Design review of an antibody Fv against a bacterial FeoA-like domain

The starting design is an antibody Fv bound, in the model, to a bacterial ferrous iron transporter FeoA-like domain-containing protein. The structures and binding outcomes here are all computed predictions, not measurements.

Target sequence: MSKLSQLAVGQEAVIASIDATNVAAVRLMEMGMTPGCSVKMIGSAPFGDPLEVEIRGYHLSLRKTEADLVELVS

Starting design: VH: EVQLVESGGGVVQPGGSLRLSCVASGFTSPVDVTNWVRQAPGKGLEWVAFVVSIGNIKYYAESVRGRFTISRDDSKNTVFLQMDSLRPEDTAIYYCAKREPPPPGGSASVPLGHWGQGTLVTVSS VL: QSALTQPASVSGSPGQSITISCTGTTSDVGYVFYVSWYQQHPGKAPKAIIFDVSKRPSGISNRFSGSKFGNTASLTISGLQAEDEADYYCAASTDDRPALFGGGTKVTVL

Structure prediction before any mutation:
């Protein structure tokens, strides 16, 4: 299973699952990051943090440690 | 036009119970999260608990874990906070609050923009 | 043990600028990254005035501005007015709660 933090810039994937045992995952789900949604890696700030992704037609800025909570299909 | 209305506050003795309600209207989101935030008289804001519509995920502040239970009734667009084993330090105004839905094509980093008026809970002998 | 430290009070005269600080502990480094600010008048619910460090919700005056340096976020109120007299809270997410609030700052307009 690949993690969202490992998705290359410009690539899309489908979210398989999110680690809901971590409170930070709730912020992501609150912003619409849910299983079955497509996500696209837009880029990252210097030093790789934060990341910016596109989901549901909008951009979400998240830390690499938050992106590690998100598992991708494929 | 999001509106949140709390109810169920009152005066109880230590060890007693109360059930608070938060009725929401005008809110539409694929993921619905309701927070409870309390404020003791003359004090600051303290996050208490939340519940997430997807997966019925619930989280509690350590100060209330094991004594408070949050739940949802989606058919009535209502969130409840069951408060058991109440202590004098639980005396506070209890607010329910929700974040703004993310705007299309914009940043998803949004504040707790929707708050109810609060309901007062007083725990005293 | 996470905490956000704010001054207890700040005062200024009409037309002045004031700044309120919000500092996380070492264990909170990085949580100030997404800080938000809330204004609360007596007897009223809190109102969001700044989010994502420096962004304003619709309808919030540009007299309110936010910034961050290191582990400290700041709220600046320029052109201070009587209606700005209120309590102000910073908030950030932590590992164990979605909103950790600072202790609050009472702003007095002289």
């Amino acid at each position: 299973m690949s993690k969202l933090s490992q998705l290359a810039v410009g690539q899309e994937a489908v979210i398989a699952s999110i680690d809901a045992t971590n409170v930070a995952a709730v912020r992501l789900m609150e912003m619409g990051m849910t299983p079955g949604c497509s996500v696209k890696m837009i880029g990252s700030a210097p030093f790789g943090d934060p990341l910016e992704v596109e989901i549901r037609g909008y951009h979400l800025s998240l830390r690499k440690t938050e992106a590690d909570l998100v598992e991708l299909v494929s | 036009e999001v509106q949140l209305v709390e109810s169920g506050g009152g005066v109880v003795q230590p060890g007693g119970s109360l059930r608070l309600s938060c009725v929401a209207s005008g809110f539409t989101s694929p993921v619905d999260v309701t927070n409870w935030v309390r404020q003791a008289p003359g004090k600051g804001l303290e996050w208490v608990a939340f519940v997430v519509s997807i997966g019925n995920i619930k989280y509690y502040a350590e100060s209330v874990r094991g004594r408070f239970t949050i739940s949802r009734d989606d058919s009535k667009n209502t969130v409840f906070l069951q408060m058991d084993s109440l202590r004098p330090e639980d005396t506070a105004i209890y607010y329910c609050a929700k974040r703004e839905p993310p705007p299309p094509g914009g940043s998803a980093s949004v504040p707790l923009g929707h708050w109810g008026q609060g309901t007062l809970v007083t725990v005293s002998s | 043990q996470s905490a956000l430290t704010q001054p207890a009070s700040v005062s200024g005269s009409p037309g002045q600028s004031i700044t309120i600080s919000c500092t996380g502990t070492t264990s909170d480094v990085g949580y100030v990254f997404y800080v938000s600010w809330y204004q609360q008048h007596p007897g009223k619910a809190p109102k969001a005035i700044i989010f994502d460090v420096s962004k304003r919700p619709s309808g919030i005056s540009n007299r309110f501005s936010g910034s961050k340096f290191g582990n400290t976020a700041s709220l600046t109120i320029s052109g201070l007015q009587a209606e700005d007299e209120a309590d102000y809270y910073c908030a950030a997410s932590t590992d164990d709660r979605p909103a950790l609030f600072g202790g609050g700052t009472k702003v007095t307009v002289l």

Numbering is sequential along each chain, and residues without a VH or VL label belong to the target. The VH loops cover a helical face carrying Val23, Val26, Met29, Glu30 and Met31, and CDR-H3 hydrogen-bonds to the strand at His59. VL lies alongside, near Arg27, Ser61 and Arg63. Each variant is built on the baseline, the best design so far, and compared with it.

The first variant changes VL tyrosine 34 to glutamate. The tyrosine rests against Arg27 and hydrogen-bonds to the Ser61 backbone. Once this mutation is introduced, predicted binding is neither tighter nor weaker, and the baseline stays. The glutamate finds no lasting partner, so the tyrosine's contacts seem dispensable here.

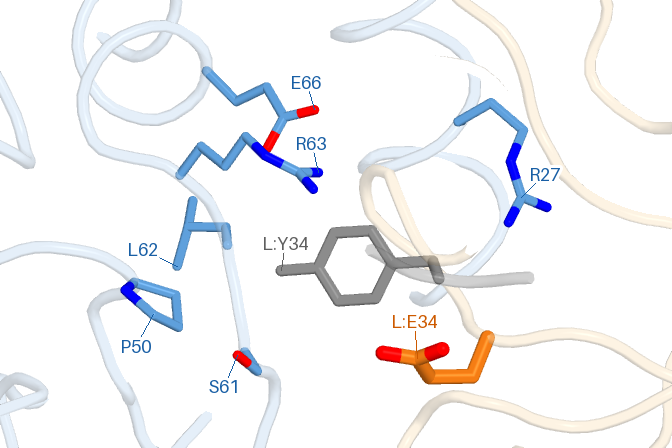
VL tyrosine 34 to glutamate near Arg27 and Ser61, with the old side chain gray, the new one orange and target residues blue. Dashes in these pictures mark polar contacts in a single prediction; the text goes by what most predictions agree on, which may be fewer bonds.

Next comes VH alanine 108 to aspartate. The alanine touches Met31, Tyr58 and Leu60 and pairs backbone to backbone with His59. Carrying aspartate, the Fv is predicted to be a stronger binder, and it becomes the baseline. The residue's backbone now bonds to Arg27, and its side chain to the Ser61 backbone. A short hydrogen-bond acceptor probably suits this strand edge, and the nearby arginine may favor its charge.

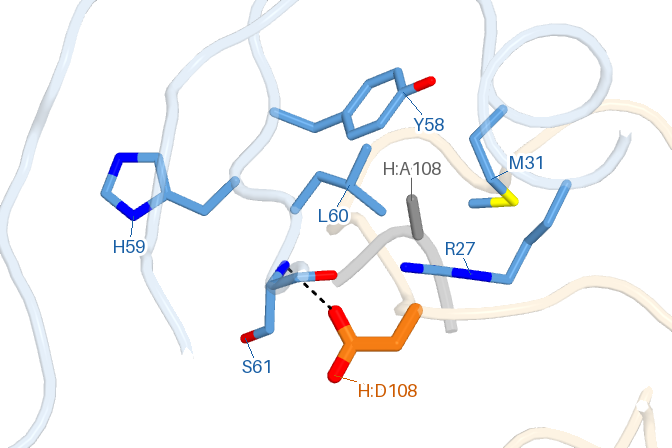
VH alanine 108 to aspartate, with Arg27, Met31, His59 and Ser61.

VH proline 102 to isoleucine replaces a residue lying against Met31 and Tyr58. The mutation has essentially no effect on predicted binding, and proline stays. Isoleucine meets the same partners, suggesting that either nonpolar shape can cover this patch.

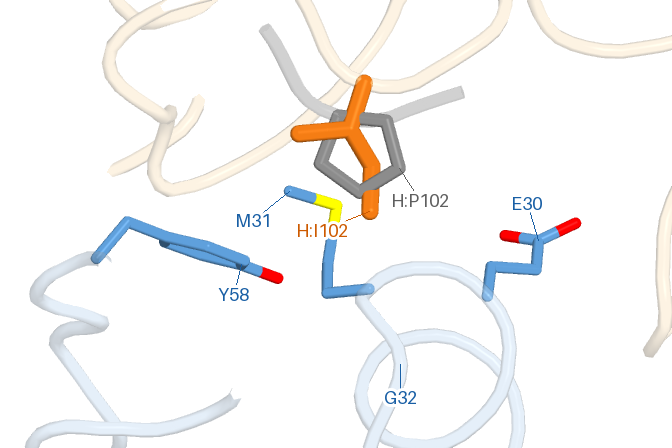
VH proline 102 to isoleucine, with Met31 and Tyr58.

VH valine 52 to leucine lengthens a side chain that touches Val26. On the prediction, I'd call it a heavy loser for binding, and it is dropped. The Fv shifts, the leucine lands on Glu52, and VH Val33 leaves Glu30. The larger side chain may not fit among its present neighbors.

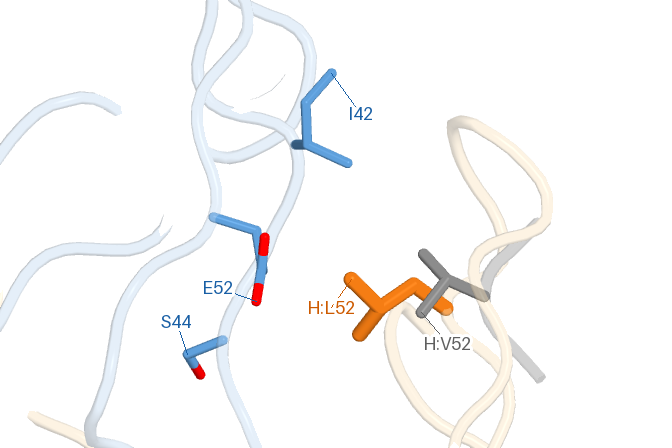
VH valine 52 to leucine near the target's Glu52, with the old binder laid onto the new pose.

The next variant combines VH glycine 105 to lysine, aspartate 108 to leucine and valine 110 to aspartate. The glycine grazes Tyr58, the aspartate bonds to Arg27 and Ser61, and the valine sits on Met31. Introducing these is expected to lower binding, so the baseline holds. In a shifted pose, VH Leu108 gains packing but loses Ser61, while VH Lys105 and Asp110 only brush the target. VH Pro102 leaves its patch, and VH Arg99 approaches the like-charged Arg27. Any of the mutations could be responsible.

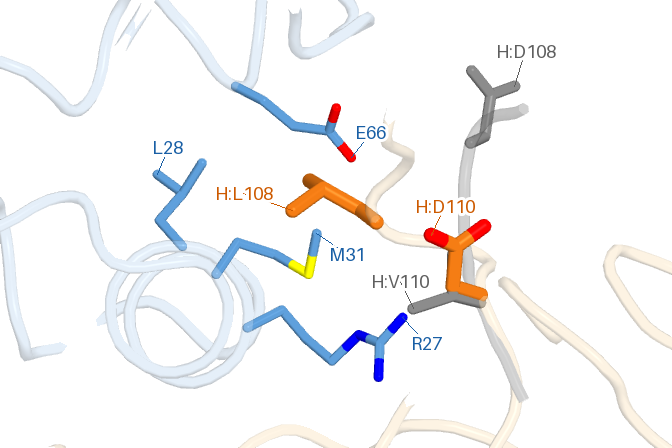
VH aspartate 108 to leucine and valine 110 to aspartate near Arg27 and Met31, with the old binder laid onto the new pose.

VH valine 52 to leucine is then paired with VL phenylalanine 33 to tyrosine. The valine touches Val26, while the phenylalanine has no steady contact in this baseline. The Fv bearing both is predicted to engage the target far less tightly and is discarded. No reliable pose emerges, so contacts cannot explain the loss, though it echoes leucine's result alone.

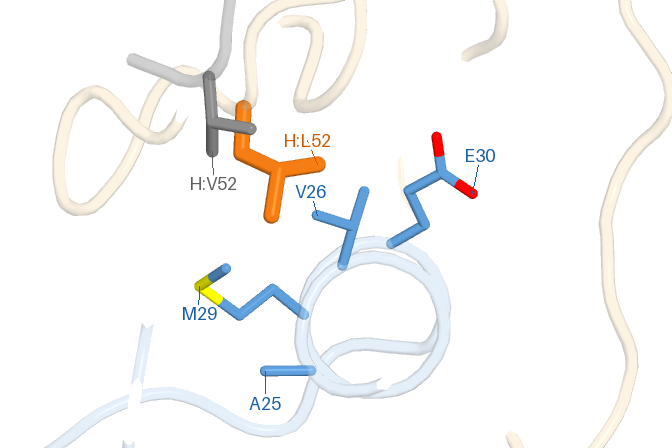
VH valine 52 to leucine near Val26 and Met29, with the variant laid onto the earlier design's pose.

Another variant combines VH proline 30 to aspartate, phenylalanine 50 to lysine and valine 52 to leucine. The proline touches Arg56, and the other two touch Val26. Once these are introduced, the Fv becomes a tighter binder in the model, and all three carry forward. VH Asp30 forms a salt bridge with Arg56, and VH Lys50 forms one with Glu30 while still lying against Val26. VH Leu52 settles on Met29, and VL Pro98 reaches Val26. Charge pairing plausibly helps, and removing the phenyl ring may make room for leucine, but no mutation can be credited separately.

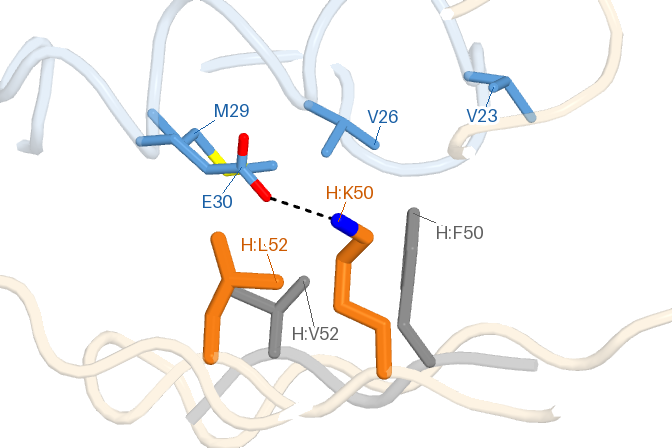
VH phenylalanine 50 to lysine and valine 52 to leucine, with Val26, Met29 and Glu30.

VH aspartate 108 to methionine replaces the side chain bonded to Ser61. Carrying methionine, the Fv is predicted to be a much weaker binder, so aspartate stays. Methionine packs against Ser61 and Leu62, but the side-chain hydrogen bond disappears, as does a salt bridge between VL Asp95 and Arg63. Nonpolar contact seems a poor substitute for these polar links.

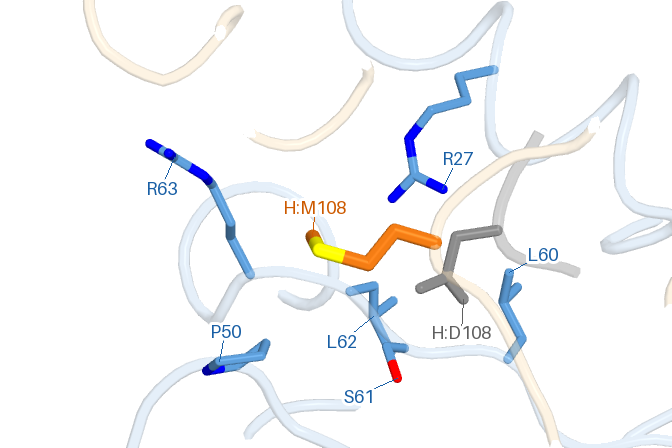
VH aspartate 108 to methionine, with Arg27, Ser61, Leu62 and Arg63.

VH valine 110 to asparagine comes with VL arginine 97 to methionine. The valine rests on Met31, and the arginine skims Val23. The pair sharply weakens predicted binding and is not kept. The model gives no dependable pose. A polar amide may suit Met31 poorly, but the VL mutation could also be the cause.

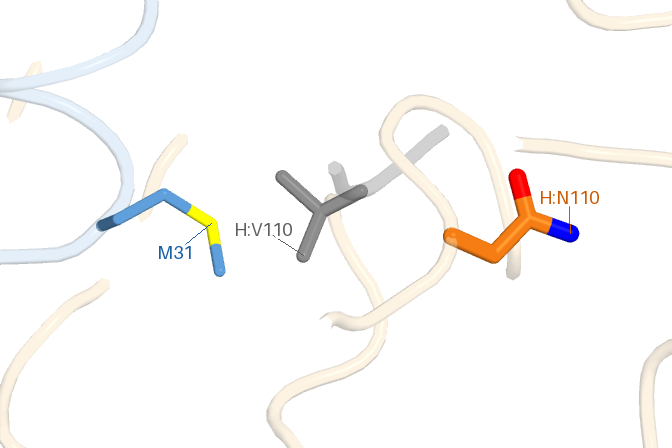
VH valine 110 to asparagine, with Met31.

VH arginine 99 to glycine removes a side chain lying against Glu30. I'd call this a major loser for predicted binding, and arginine stays. Again no pose is trustworthy. Losing positive charge beside Glu30 is a plausible cause, as is a looser CDR-H3.

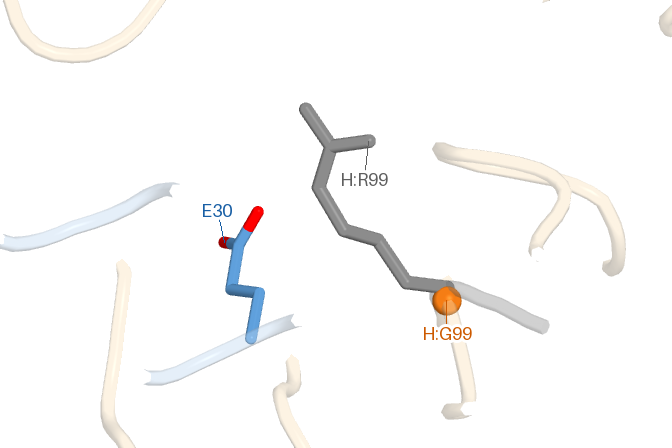
VH arginine 99 to glycine near Glu30, with the variant laid onto the earlier design's pose.

VH tyrosine 59 to aspartate replaces a residue that covers Val26 and hydrogen-bonds to the Ala20 backbone. Introducing it is expected to lower binding greatly, and the baseline stands. Aspartate makes no stable contact, and VH Lys50 and VL Pro98 both lose Val26. The ring may organize the packing around that valine.

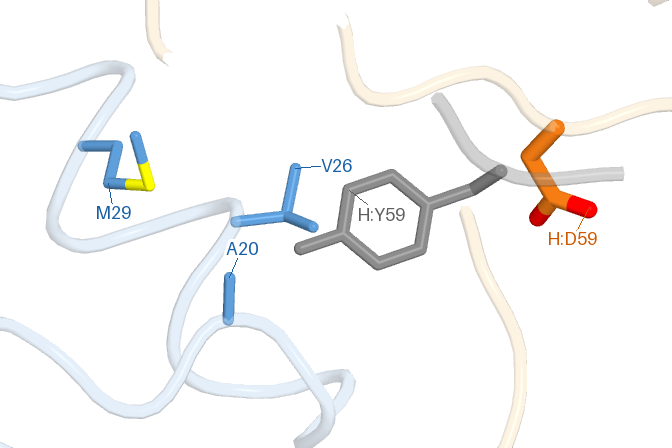
VH tyrosine 59 to aspartate, with Ala20 and Val26.

VH serine 53 to asparagine is paired with VH isoleucine 54 to valine. The serine has no steady target contact, and the isoleucine touches Thr34. The Fv bearing both engages the target more tightly in the model and becomes the baseline. Asparagine also stays clear of the target and valine keeps Thr34, so the contacts do not explain the gain.

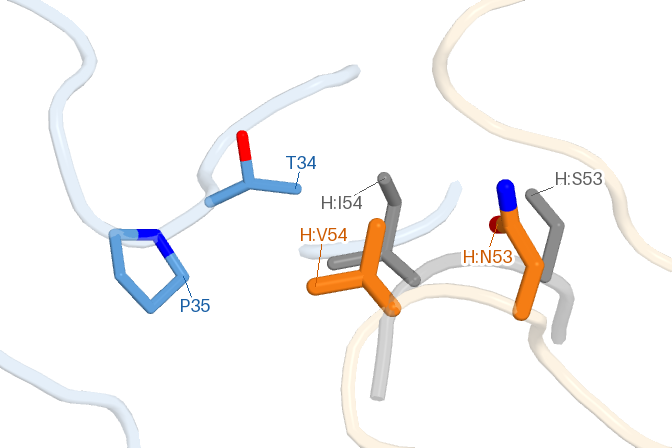
VH serine 53 to asparagine and isoleucine 54 to valine, with Thr34 and Pro35.

VH aspartate 108 to glutamine and valine 110 to alanine alter the residues holding Arg27, Ser61 and Met31. Once they are introduced, the Fv becomes a weaker predicted binder, and neither is kept. Glutamine preserves the hydrogen bonds and adds one to the His59 backbone, but alanine hardly reaches Met31, and VL Tyr34 loses a bond to Arg27. The missing charge or the thinner packing could be responsible.

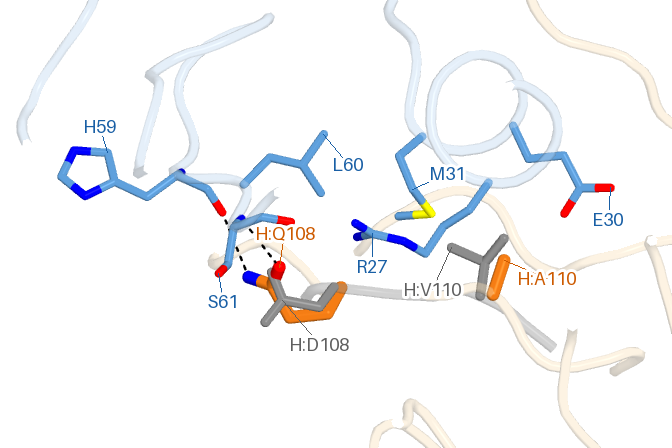
VH aspartate 108 to glutamine and valine 110 to alanine, with Arg27, Met31, His59 and Ser61.

VH tyrosine 59 to glutamate revisits the contact with Ala20 and Val26. Carrying it, the Fv is predicted to be a far weaker binder, so tyrosine stays. Glutamate only skims Val23 and Val26, and VH Lys50 again loses Val26. Even the longer acid seems unable to replace a ring on this nonpolar surface.

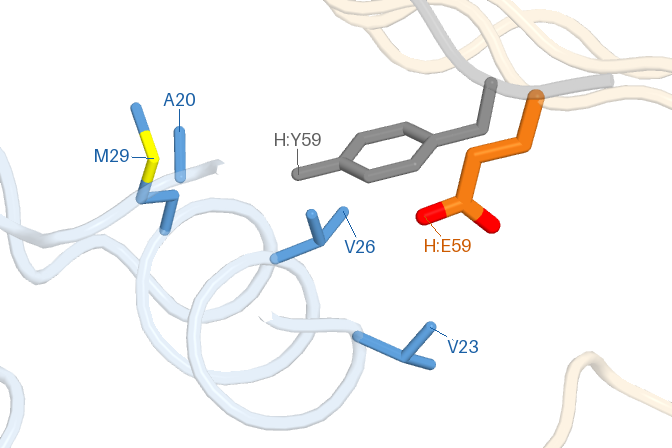
VH tyrosine 59 to glutamate, with Ala20, Val23 and Val26.

VH serine 107 to isoleucine enlarges a residue in light contact with Met31, Tyr58, His59 and Leu60. It greatly weakens predicted binding and is dropped. Isoleucine packs against His59, but VH Asp108 loses its bond to Arg27, VH Lys50 leaves Val26, and VH Ile57 leaves Ala20. The branched bulk probably disturbs how the loop sits.

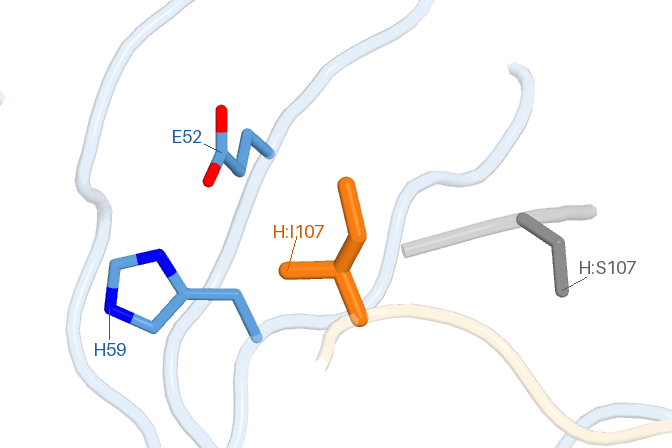
VH serine 107 to isoleucine near Glu52 and His59, with the old binder laid onto the new pose.

VH valine 54 to tyrosine puts a ring where the valine touches Thr34. I'd call it neutral for predicted binding, and valine stays. Tyrosine also reaches Pro35, while the bridge from VL Asp95 to Arg63 is lost. The site appears to accept bulk without a net benefit.

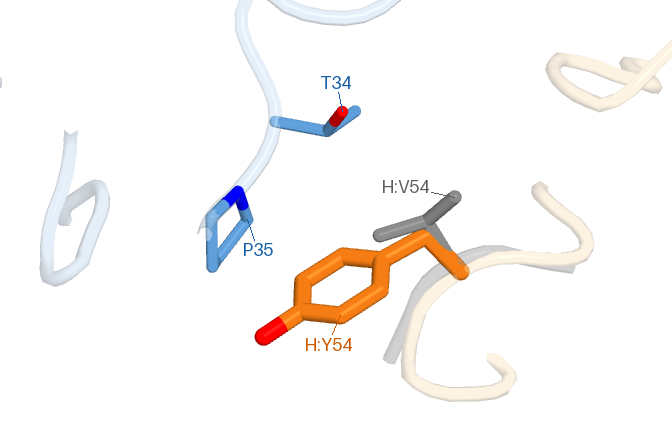
VH valine 54 to tyrosine, with Thr34 and Pro35.

The best design carries VH Asp30, Lys50, Leu52, Asn53, Val54 and Asp108. It is predicted to bind far better than the start, with a confidently modeled interface.

Final design: VH: EVQLVESGGGVVQPGGSLRLSCVASGFTSDVDVTNWVRQAPGKGLEWVAKVLNVGNIKYYAESVRGRFTISRDDSKNTVFLQMDSLRPEDTAIYYCAKREPPPPGGSDSVPLGHWGQGTLVTVSS VL: QSALTQPASVSGSPGQSITISCTGTTSDVGYVFYVSWYQQHPGKAPKAIIFDVSKRPSGISNRFSGSKFGNTASLTISGLQAEDEADYYCAASTDDRPALFGGGTKVTVL

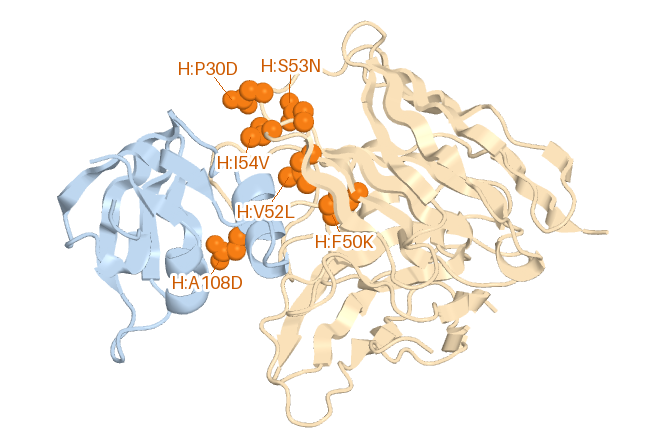
The final complex, with the target pale blue, the binder pale orange and side chains that differ from the start as orange spheres.

The predictions favor nonpolar cover for the target's helical face, with polar partners around it. They support tyrosine at VH 59 over Val26, arginine at VH 99 beside Glu30, and aspartate at VH 108 by Arg27 and Ser61. VH Asp30 and Lys50, bridging to Arg56 and Glu30, are favored as a set with VH Leu52 on Met29. Valine at VH 110 appears to suit Met31, though it is never changed alone. VH 54, VH 102 and VL 34 tolerate the substitutions tried. The models argue against acids at VH 59, glycine at VH 99, branched bulk at VH 107, long nonpolar side chains at VH 108, and leucine at VH 52 without its accompanying mutations.